Designing an antibody against an ArsR family regulator

How can an antibody grip a surface where greasy side chains lie among amides and charges of both signs? Covering the greasy parts also strips water from their polar neighbours, which then need new partners. This is the problem posed by a largely helical site on an ArsR family transcriptional regulator from unclassified Candidatus Bathyarchaeota.

Target sequence: MRTPLHTAIVELLAKNPSGLTDVEIYEKLKEQYEELSFNQLMKILLKLEINGIVRVTRYQKDTLKVELLTE

Starting antibody Fv: VH: EVQLVQSGAEVKKPGESLKISCKGSGYTFTRYWLGWVRQMPGKGLEWMGIIYHRHSYIRYSPSFQGQVTISADKSITTAYLQWSSLKASDTAMYYCARAVSRESLAEFGLWGQGTLVTVSS VL: DIVMTQTPLSSPVTLGQPASISCRSSQSLEFEGEDDGPSWLQQRPGQPPRLLIYEGSNRASGVPDRFSGSGAGTDFTLKISRVEAEDVGVYYCMQDDHDPATFGGGTKVEIK

Here is the predicted structure of the unmutated complex.
């Protein structure tokens, strides 16, 4: 049984405390979740942000930076 | 009342620039995806792109990348669709639409009335 | 890009009778066993589109229960249990599970 995607994202961000871009998260997760689309990732990241699990900021004009919240 | 109100119809000539608007009211503008949809006369719906205002994050359909500019002014809760040089083939109805929920990306639950753009010599 | 293929292109229906509209995606819309199906839109003549169904089967606010969405994977259906005169228009399926989001070609429902 594969780890739920929201858990895998949190674990990945915990290992990268300075944060990762949305593209970096996608590329790393694609290795285990080959069927994952970028839209599916964005839906989950928004849910995590809404629930206060991650902080999302604009990194560059076309990418987002995602950091796990420790608060 | 939750609504999207679009700017009025436009009659333009090829080569002219144009910026049409979509004002959201009655909801938290920055918490929802907002998209633009084209409908050419007698044709179906075409997804052009979306914007998430909180982060100024924009995604375009490949068919429209480089052809239009999506933007917004959060201070007046208004989104924009802009052409630098119109073509006759840009003649269409243009809708703005908001995602049905904060967790939804492009499942559009709230629609503007449409802006008819006519481009003719 | 995901192609959303709708059938039929036109569906003439007798008032009070059911209508069924099919939408097929070129790739599965399922993710992690979730029912992440398409949305369905109605466009009455001369009006903007209106959301009927989202995430495959969830009725949007204010939509009568005669509208229902079903299906999984690549095959999806919108049903109207008893067609009323106000149901005339064009119906579109749409997916946003893959980038870019895409619409089906539309199905015109008309009264015969």
């Amino acid at each position: 049984m594969r780890t739920p995607l929201h858990t895998a994202i949190v674990e990945l961000l915990a290992k990268n405390p300075s944060g990762l871009t949305d593209v970096e998260i996608y590329e790393k997760l694609k290795e285990q979740y080959e069927e994952l689309s970028f839209n599916q990732l964005m839906k989950i990241l928004l849910k995590l942000e809404i629930n206060g699990i991650v902080r999302v900021t604009r990194y560059q004009k076309d990418t987002l930076k995602v950091e796990l919240l420790t608060e | 009342e939750v609504q999207l109100v679009q700017s009025g119809a436009e009659v333009k000539k090829p080569g002219e620039s144009l910026k049409i608007s979509c004002k959201g009211s009655g909801y938290t503008f920055t918490r929802y995806w907002l998209g633009w949809v084209r409908q050419m006369p007698g044709k179906g719906l075409e997804w052009m792109g979306i914007i998430y205002h909180r982060h100024s994050y924009i995604r375009y359909s490949p068919s429209f990348q480089g052809q239009v500019t999506i933007s917004a002014d959060k201070s007046i809760t208004t989104a924009y669709l802009q052409w630098s040089s119109l073509k006759a083939s840009d003649t269409a109805m243009y809708y703005c639409a908001r995602a049905v929920s904060r967790e939804s990306l492009a499942e559009f639950g709230l629609w503007g009335q449409g802006t008819l753009v006519t481009v003719s010599s | 890009d995901i192609v959303m293929t709708q059938t039929p292109l036109s569906s003439p229906v007798t008032l009070g009778q059911p209508a069924s509209i099919s939408c097929r995606s070129s790739q599965s819309l399922e993710f992690e066993g979730e029912d992440d199906g398409p949305s369905w839109l109605q466009q009455r003549p001369g009006q903007p589109p209106r959301l009927l169904i989202y995430e495959g089967s969830n009725r949007a606010s204010g939509v009568p229960d005669r509208f229902s969405g079903s299906g999984a994977g690549t095959d999806f259906t919108l049903k109207i249990s008893r067609v009323e005169a106000e149901d005339v228009g064009v119906y579109y399926c749409m997916q946003d599970d893959h980038d870019p989001a895409t619409f089906g070609g539309g199905t015109k429902v008309e009264i015969k």

All structures and binding effects here are a prediction model's presumably sensible guesses, and none is measured. Antibody positions carry H: for heavy or L: for light and are numbered sequentially along each chain; target residues have no prefix. Each mutant is compared with the parent sequence, the best design so far.

Q: H:Y52 rests on L46, H:Y57 covers M42 and D62 to L64, and L:D97 bonds to S37 and K43. What follows from Y to T at position H:52, Y to W at H:57 and D to S at L:97?

A: The mutant is predicted to bind more weakly. Its placement is uncertain, though serine cannot keep the salt bridge to K43.

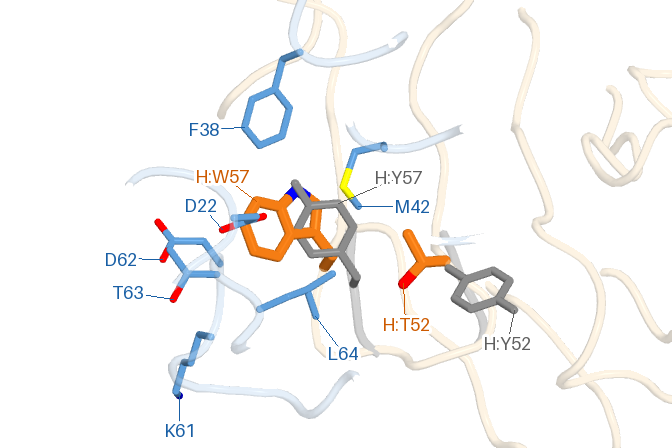
Y to W at H:57 and Y to T at H:52, overlaid on the parent pose near M42 and L64, with old side chains gray, new ones orange and target residues blue. Each close-up shows one of several predicted models, with close polar atoms joined by dashes; the text goes by what most predictions agree on, which may be fewer bonds.

Q: H:R102 grazes I50, and L:D99 grazes N39. How do R to I at position H:102 and D to S at L:99 fare?

A: They come out behind in the prediction. No reliable pose emerges, and such faint contacts do not explain the loss.

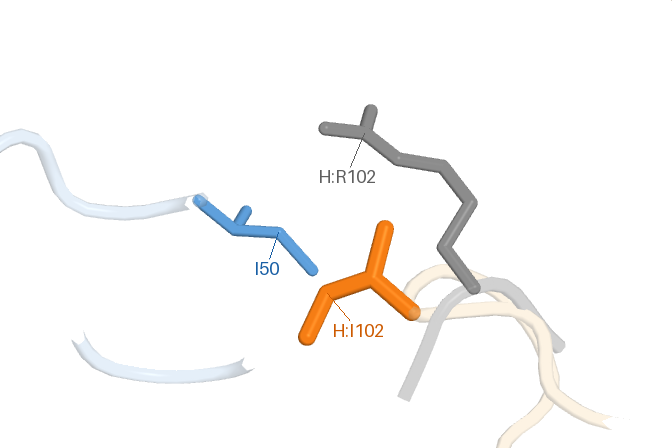
R to I at H:102, overlaid on the parent pose beside I50.

Q: L:F31 lies against L5, E35, L36 and Q40, while L:E32 hydrogen-bonds to the L5 backbone. What about F to Q at position L:31 and E to I at L:32?

A: Binding is less likely, by the model. The geometry is unresolved, but losing the aromatic packing may contribute.

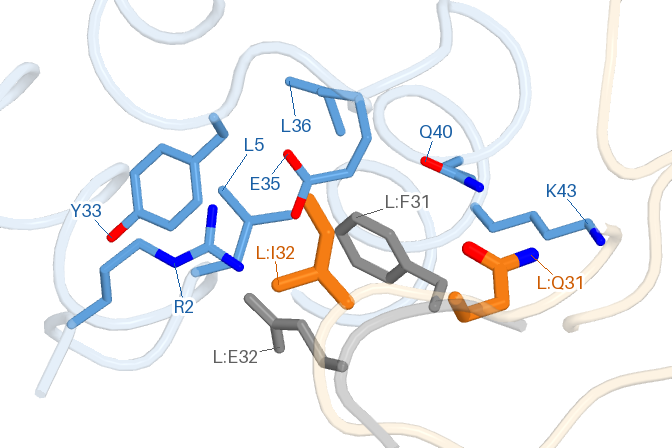
F to Q at L:31 and E to I at L:32, near L5 and L36.

Q: H:H55 hydrogen-bonds to E49 and touches V56 and L64; L:D99 skims N39. What comes of H to R at position H:55 and D to L at L:99?

A: The pair is predicted to destabilize the complex greatly. Without a dependable structure, the cause stays open.

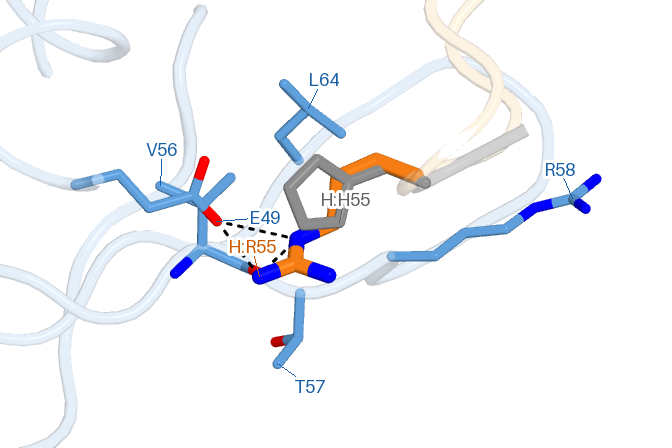
H to R at H:55, near E49 and V56.

Q: L:D96 forms a salt bridge with K43, L:H98 touches S37, and both backbones bond to N39. How do D to Y at position L:96 and H to R at L:98 compare?

A: Predicted binding weakens. The pose is uncertain, but removing an acid and adding a cation plausibly suits K43 poorly.

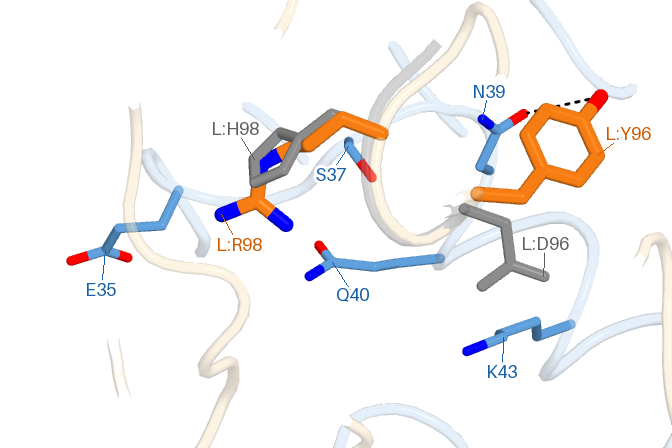
D to Y at L:96 and H to R at L:98, near N39 and K43.

Q: H:R59 contacts F38 and N39, H:R102 brushes I50, and L:D96 bonds to N39 and K43. What about R to K at positions H:59 and H:102, with D to N at L:96?

A: This mutant falls behind in the prediction, with no trustworthy pose. Neutralizing a partner of K43 is one possible cause.

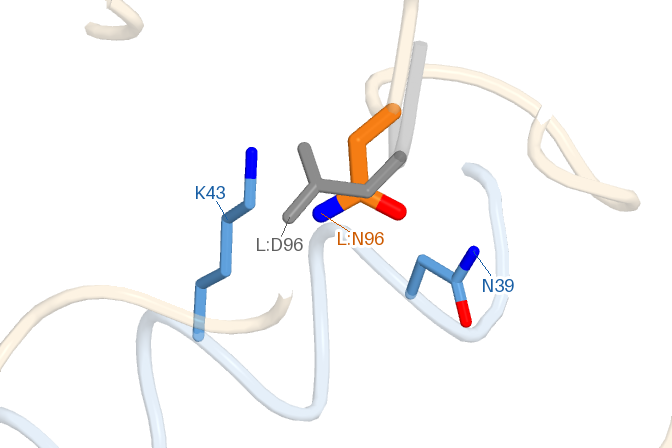
D to N at L:96, near N39 and K43.

Q: H:R54 and H:H55 both bond to E49. What follows from R to G at position H:54 and H to R at H:55?

A: Predicted binding is about level, so the parent sequence stays. H:R55 takes over the E49 salt bridge and bonds to the V56 backbone, perhaps offsetting contacts lost at H:54 and H:52.

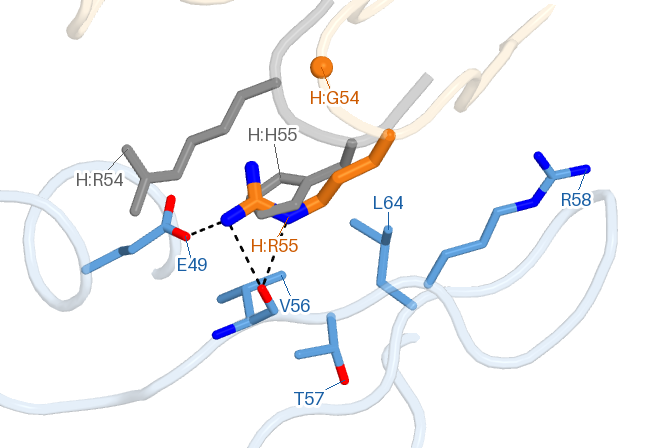
R to G at H:54 and H to R at H:55, near E49 and V56.

Q: H:Y52 meets L46, H:H55 hydrogen-bonds to E49, and L:E30 has no steady partner. How do Y to L at position H:52, H to K at H:55 and E to G at L:30 fare?

A: The mutant is predicted to bind more tightly and becomes the parent sequence. H:K55 forms a salt bridge with E49 and bonds to the V56 backbone, still touching V56 and L64. H:L52 and L:G30 only graze L46 and Q40 respectively, while L:E34 gains a bridge to K47. Better charge pairing may explain the gain, though no mutation is isolated.

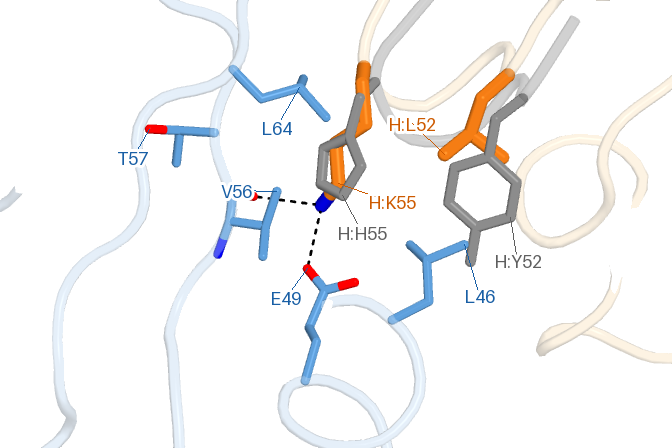
H to K at H:55 and Y to L at H:52, near L46 and E49.

Q: L:D35 brushes K43 and K47, and L:P38 makes no lasting contact. What comes of D to P at position L:35 and P to L at L:38?

A: They come out ahead in the prediction and are kept. L:P35 skims K47, L:L38 stays clear, L:D97 gains contact with Q40, and L:E32 loses its bond to L5. Moving a proline may reshape the loop; direct contacts explain little.

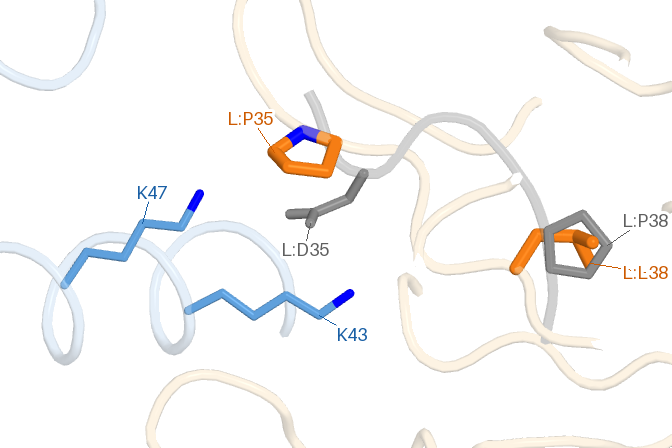
D to P at L:35 and P to L at L:38, with K43 and K47.

Q: The L:G30 backbone now bonds to Q40, and L:D97 engages S37, Q40 and K43. What about G to A at position L:30 and D to R at L:97?

A: The model makes binding far less likely. Both Q40 contacts and the K43 bridge vanish, although L:R97 reaches the E35 backbone. Charge reversal beside K43 is probably costly.

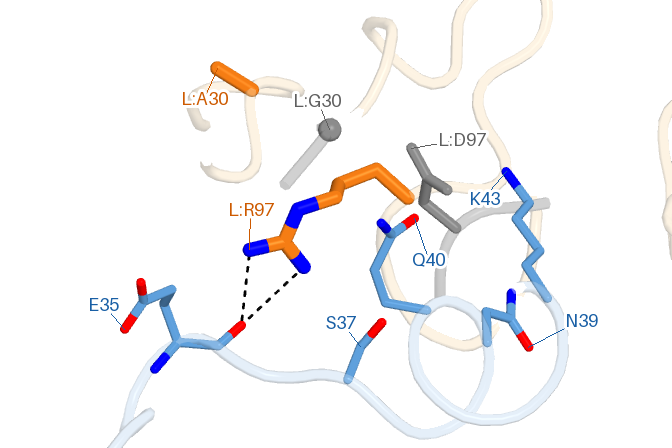
D to R at L:97 and G to A at L:30, near Q40 and K43.

Q: H:R54 pairs with E49, while L:E34 pairs with K47 and touches I44. How do R to K at position H:54 and E to M at L:34 compare?

A: They are predicted to stabilize the complex and carry forward. Both salt bridges go, and L:M34 settles against Q40 and K43. Exposed bridges may be worth less here than packing along those side chains.

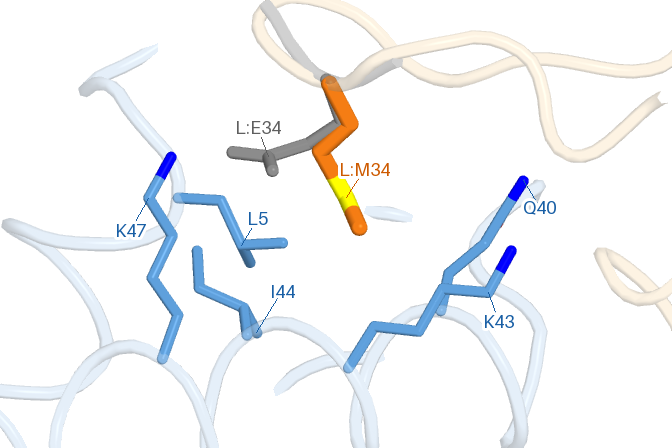
E to M at L:34, near Q40, K43 and K47.

Q: H:K55 holds E49, V56 and L64, and L:M34 touches Q40 and K43. What follows from K to N at position H:55 and M to F at L:34?

A: Weaker binding is predicted. H:N55 retains only L64, leaving E49 to H:K54, and L:F34 shifts to L5 and I44. Short, neutral asparagine probably cannot replace lysine's bonds.

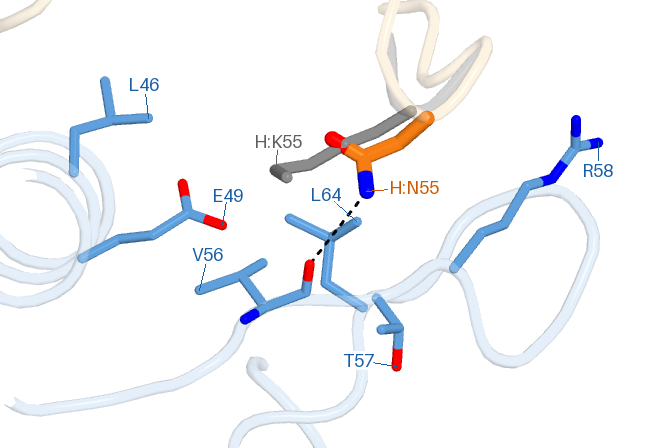
K to N at H:55, near E49 and L64.

Q: H:S56 touches R58, H:R102 touches I50, and L:M34 meets Q40 and K43. What about S to D at position H:56, R to W at H:102 and M to V at L:34?

A: The prediction hardly moves, and none is kept. L:V34 preserves methionine's partners, and H:W102 adds bonds to L46 and E49. However, H:D56 only grazes R58 and H:W33 loses M42, so the effects may cancel.

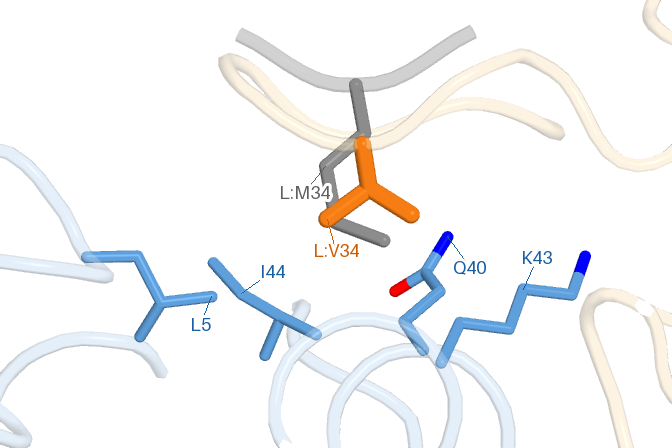
M to V at L:34, near Q40 and K43.

Q: L:D97 bridges to K43, and the L:H98 backbone bonds to N39. How do D to E at position L:97 and H to Y at L:98 fare?

A: They come out behind in the prediction. L:E97 hydrogen-bonds to Q40 but loses K43, and L:Y98 trades N39 for S37. These exchanges seem to loosen the loop's hold on the helix.

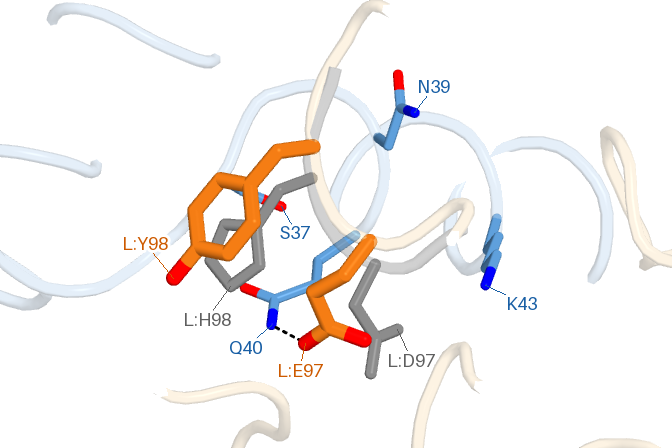
D to E at L:97 and H to Y at L:98, near N39 and K43.

Q: H:S56 meets R58, H:L105 nestles against N39, M42 and K43, and L:D99 skims N39. What comes of S to Q at position H:56, L to H at H:105 and D to Q at L:99?

A: The mutant is predicted to bind much more weakly. The H:Q56 backbone bonds to R58 and L:Q99 stays peripheral, but H:H105 loses M42. A polar ring may suit that greasy spot poorly.

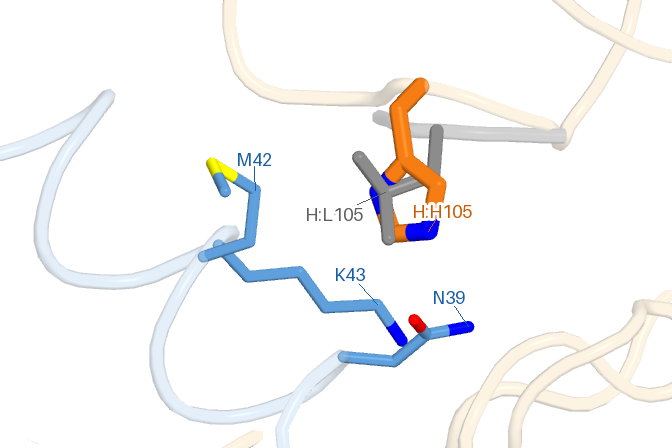
L to H at H:105, near N39, M42 and K43.

Q: H:K55 bonds to E49 and V56, and L:D97 pairs with K43. What about K to H at position H:55 and D to E at L:97?

A: By the model, binding is less likely. L:E97 keeps the K43 bridge, but H:H55 loses lysine's salt bridge and V56 bond. Backbone bonds from L:G30, L:D96 and L:H98 also disappear, suggesting that the longer acid may disturb its neighbours.

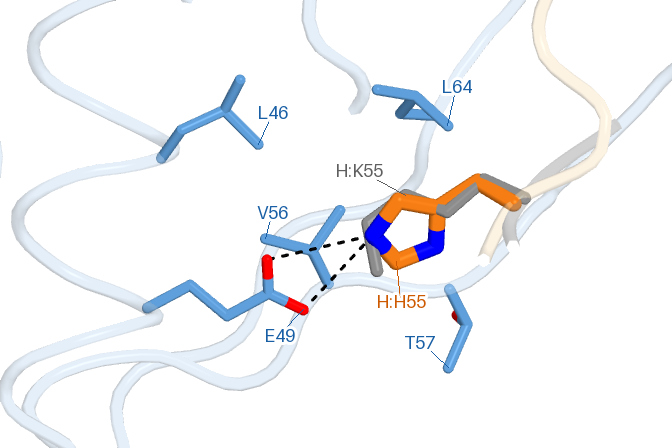
K to H at H:55, near E49 and V56.

Q: H:L105 contacts N39, M42 and K43, and L:D97 bridges to K43. How do L to W at position H:105 and D to Q at L:97 compare?

A: They are predicted to destabilize the complex severely. H:W105 retains only N39, and L:Q97 replaces the salt bridge with a hydrogen bond. Excess bulk and lost charge may both matter.

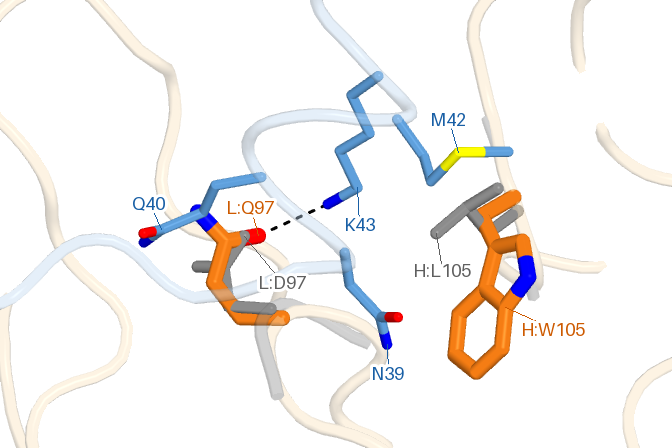
L to W at H:105 and D to Q at L:97, near M42 and K43.

Q: H:S56 touches R58, while H:Y57 bonds to D22 and covers M42 and D62 to L64. What follows from S to D at position H:56 and Y to V at H:57?

A: Predicted binding is about unchanged, and the parent sequence stays. H:D56 still meets R58, while H:V57 keeps only L64. The contacts do not explain this tolerance.

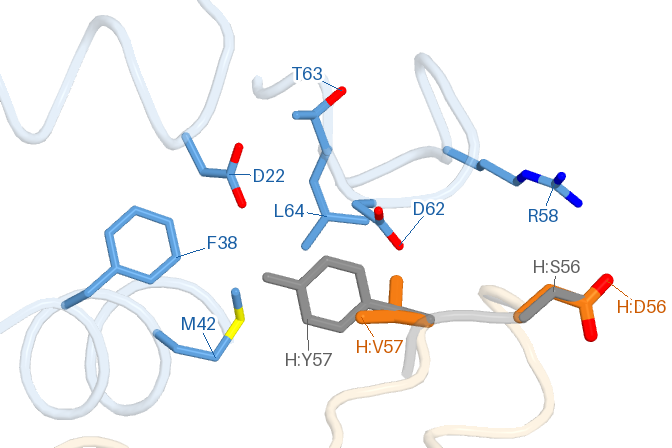
Y to V at H:57 and S to D at H:56, near R58 and L64.

The best design carries H:L52, H:K54, H:K55, L:G30, L:M34, L:P35 and L:L38. It comes out far ahead of the start in the prediction, with a confidently modelled interface.

Final sequence: VH: EVQLVQSGAEVKKPGESLKISCKGSGYTFTRYWLGWVRQMPGKGLEWMGIILHKKSYIRYSPSFQGQVTISADKSITTAYLQWSSLKASDTAMYYCARAVSRESLAEFGLWGQGTLVTVSS VL: DIVMTQTPLSSPVTLGQPASISCRSSQSLGFEGMPDGLSWLQQRPGQPPRLLIYEGSNRASGVPDRFSGSGAGTDFTLKISRVEAEDVGVYYCMQDDHDPATFGGGTKVEIK

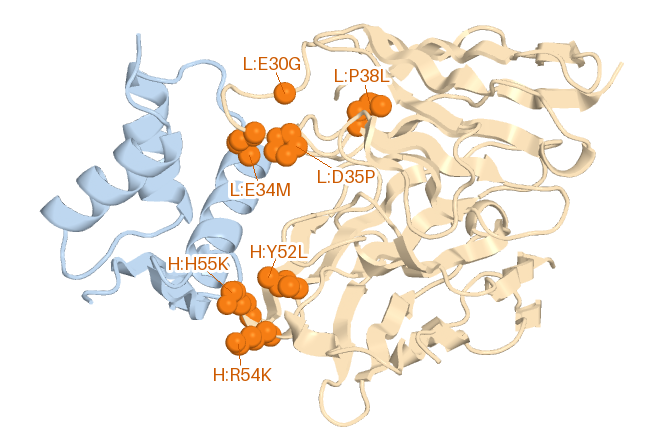
The final complex, with the target pale blue, the antibody pale orange and mutated side chains as orange spheres.

The predictions favor short acids at L:96 and L:97 facing K43, leucine at H:105 against M42, and a long cation at H:55 reaching E49 and the V56 backbone. The preferred design also has aromatic packing from L:F31 and H:W33, a nonaromatic hydrophobic side chain at L:34, and proline at L:35 with leucine at L:38. H:56 and H:57 appear more forgiving. Because mutations came in groups, these preferences are inferences. The predictions argue against neutralizing, reversing or lengthening the acids beside K43, shortening H:55, or placing polar or bulky rings at H:105.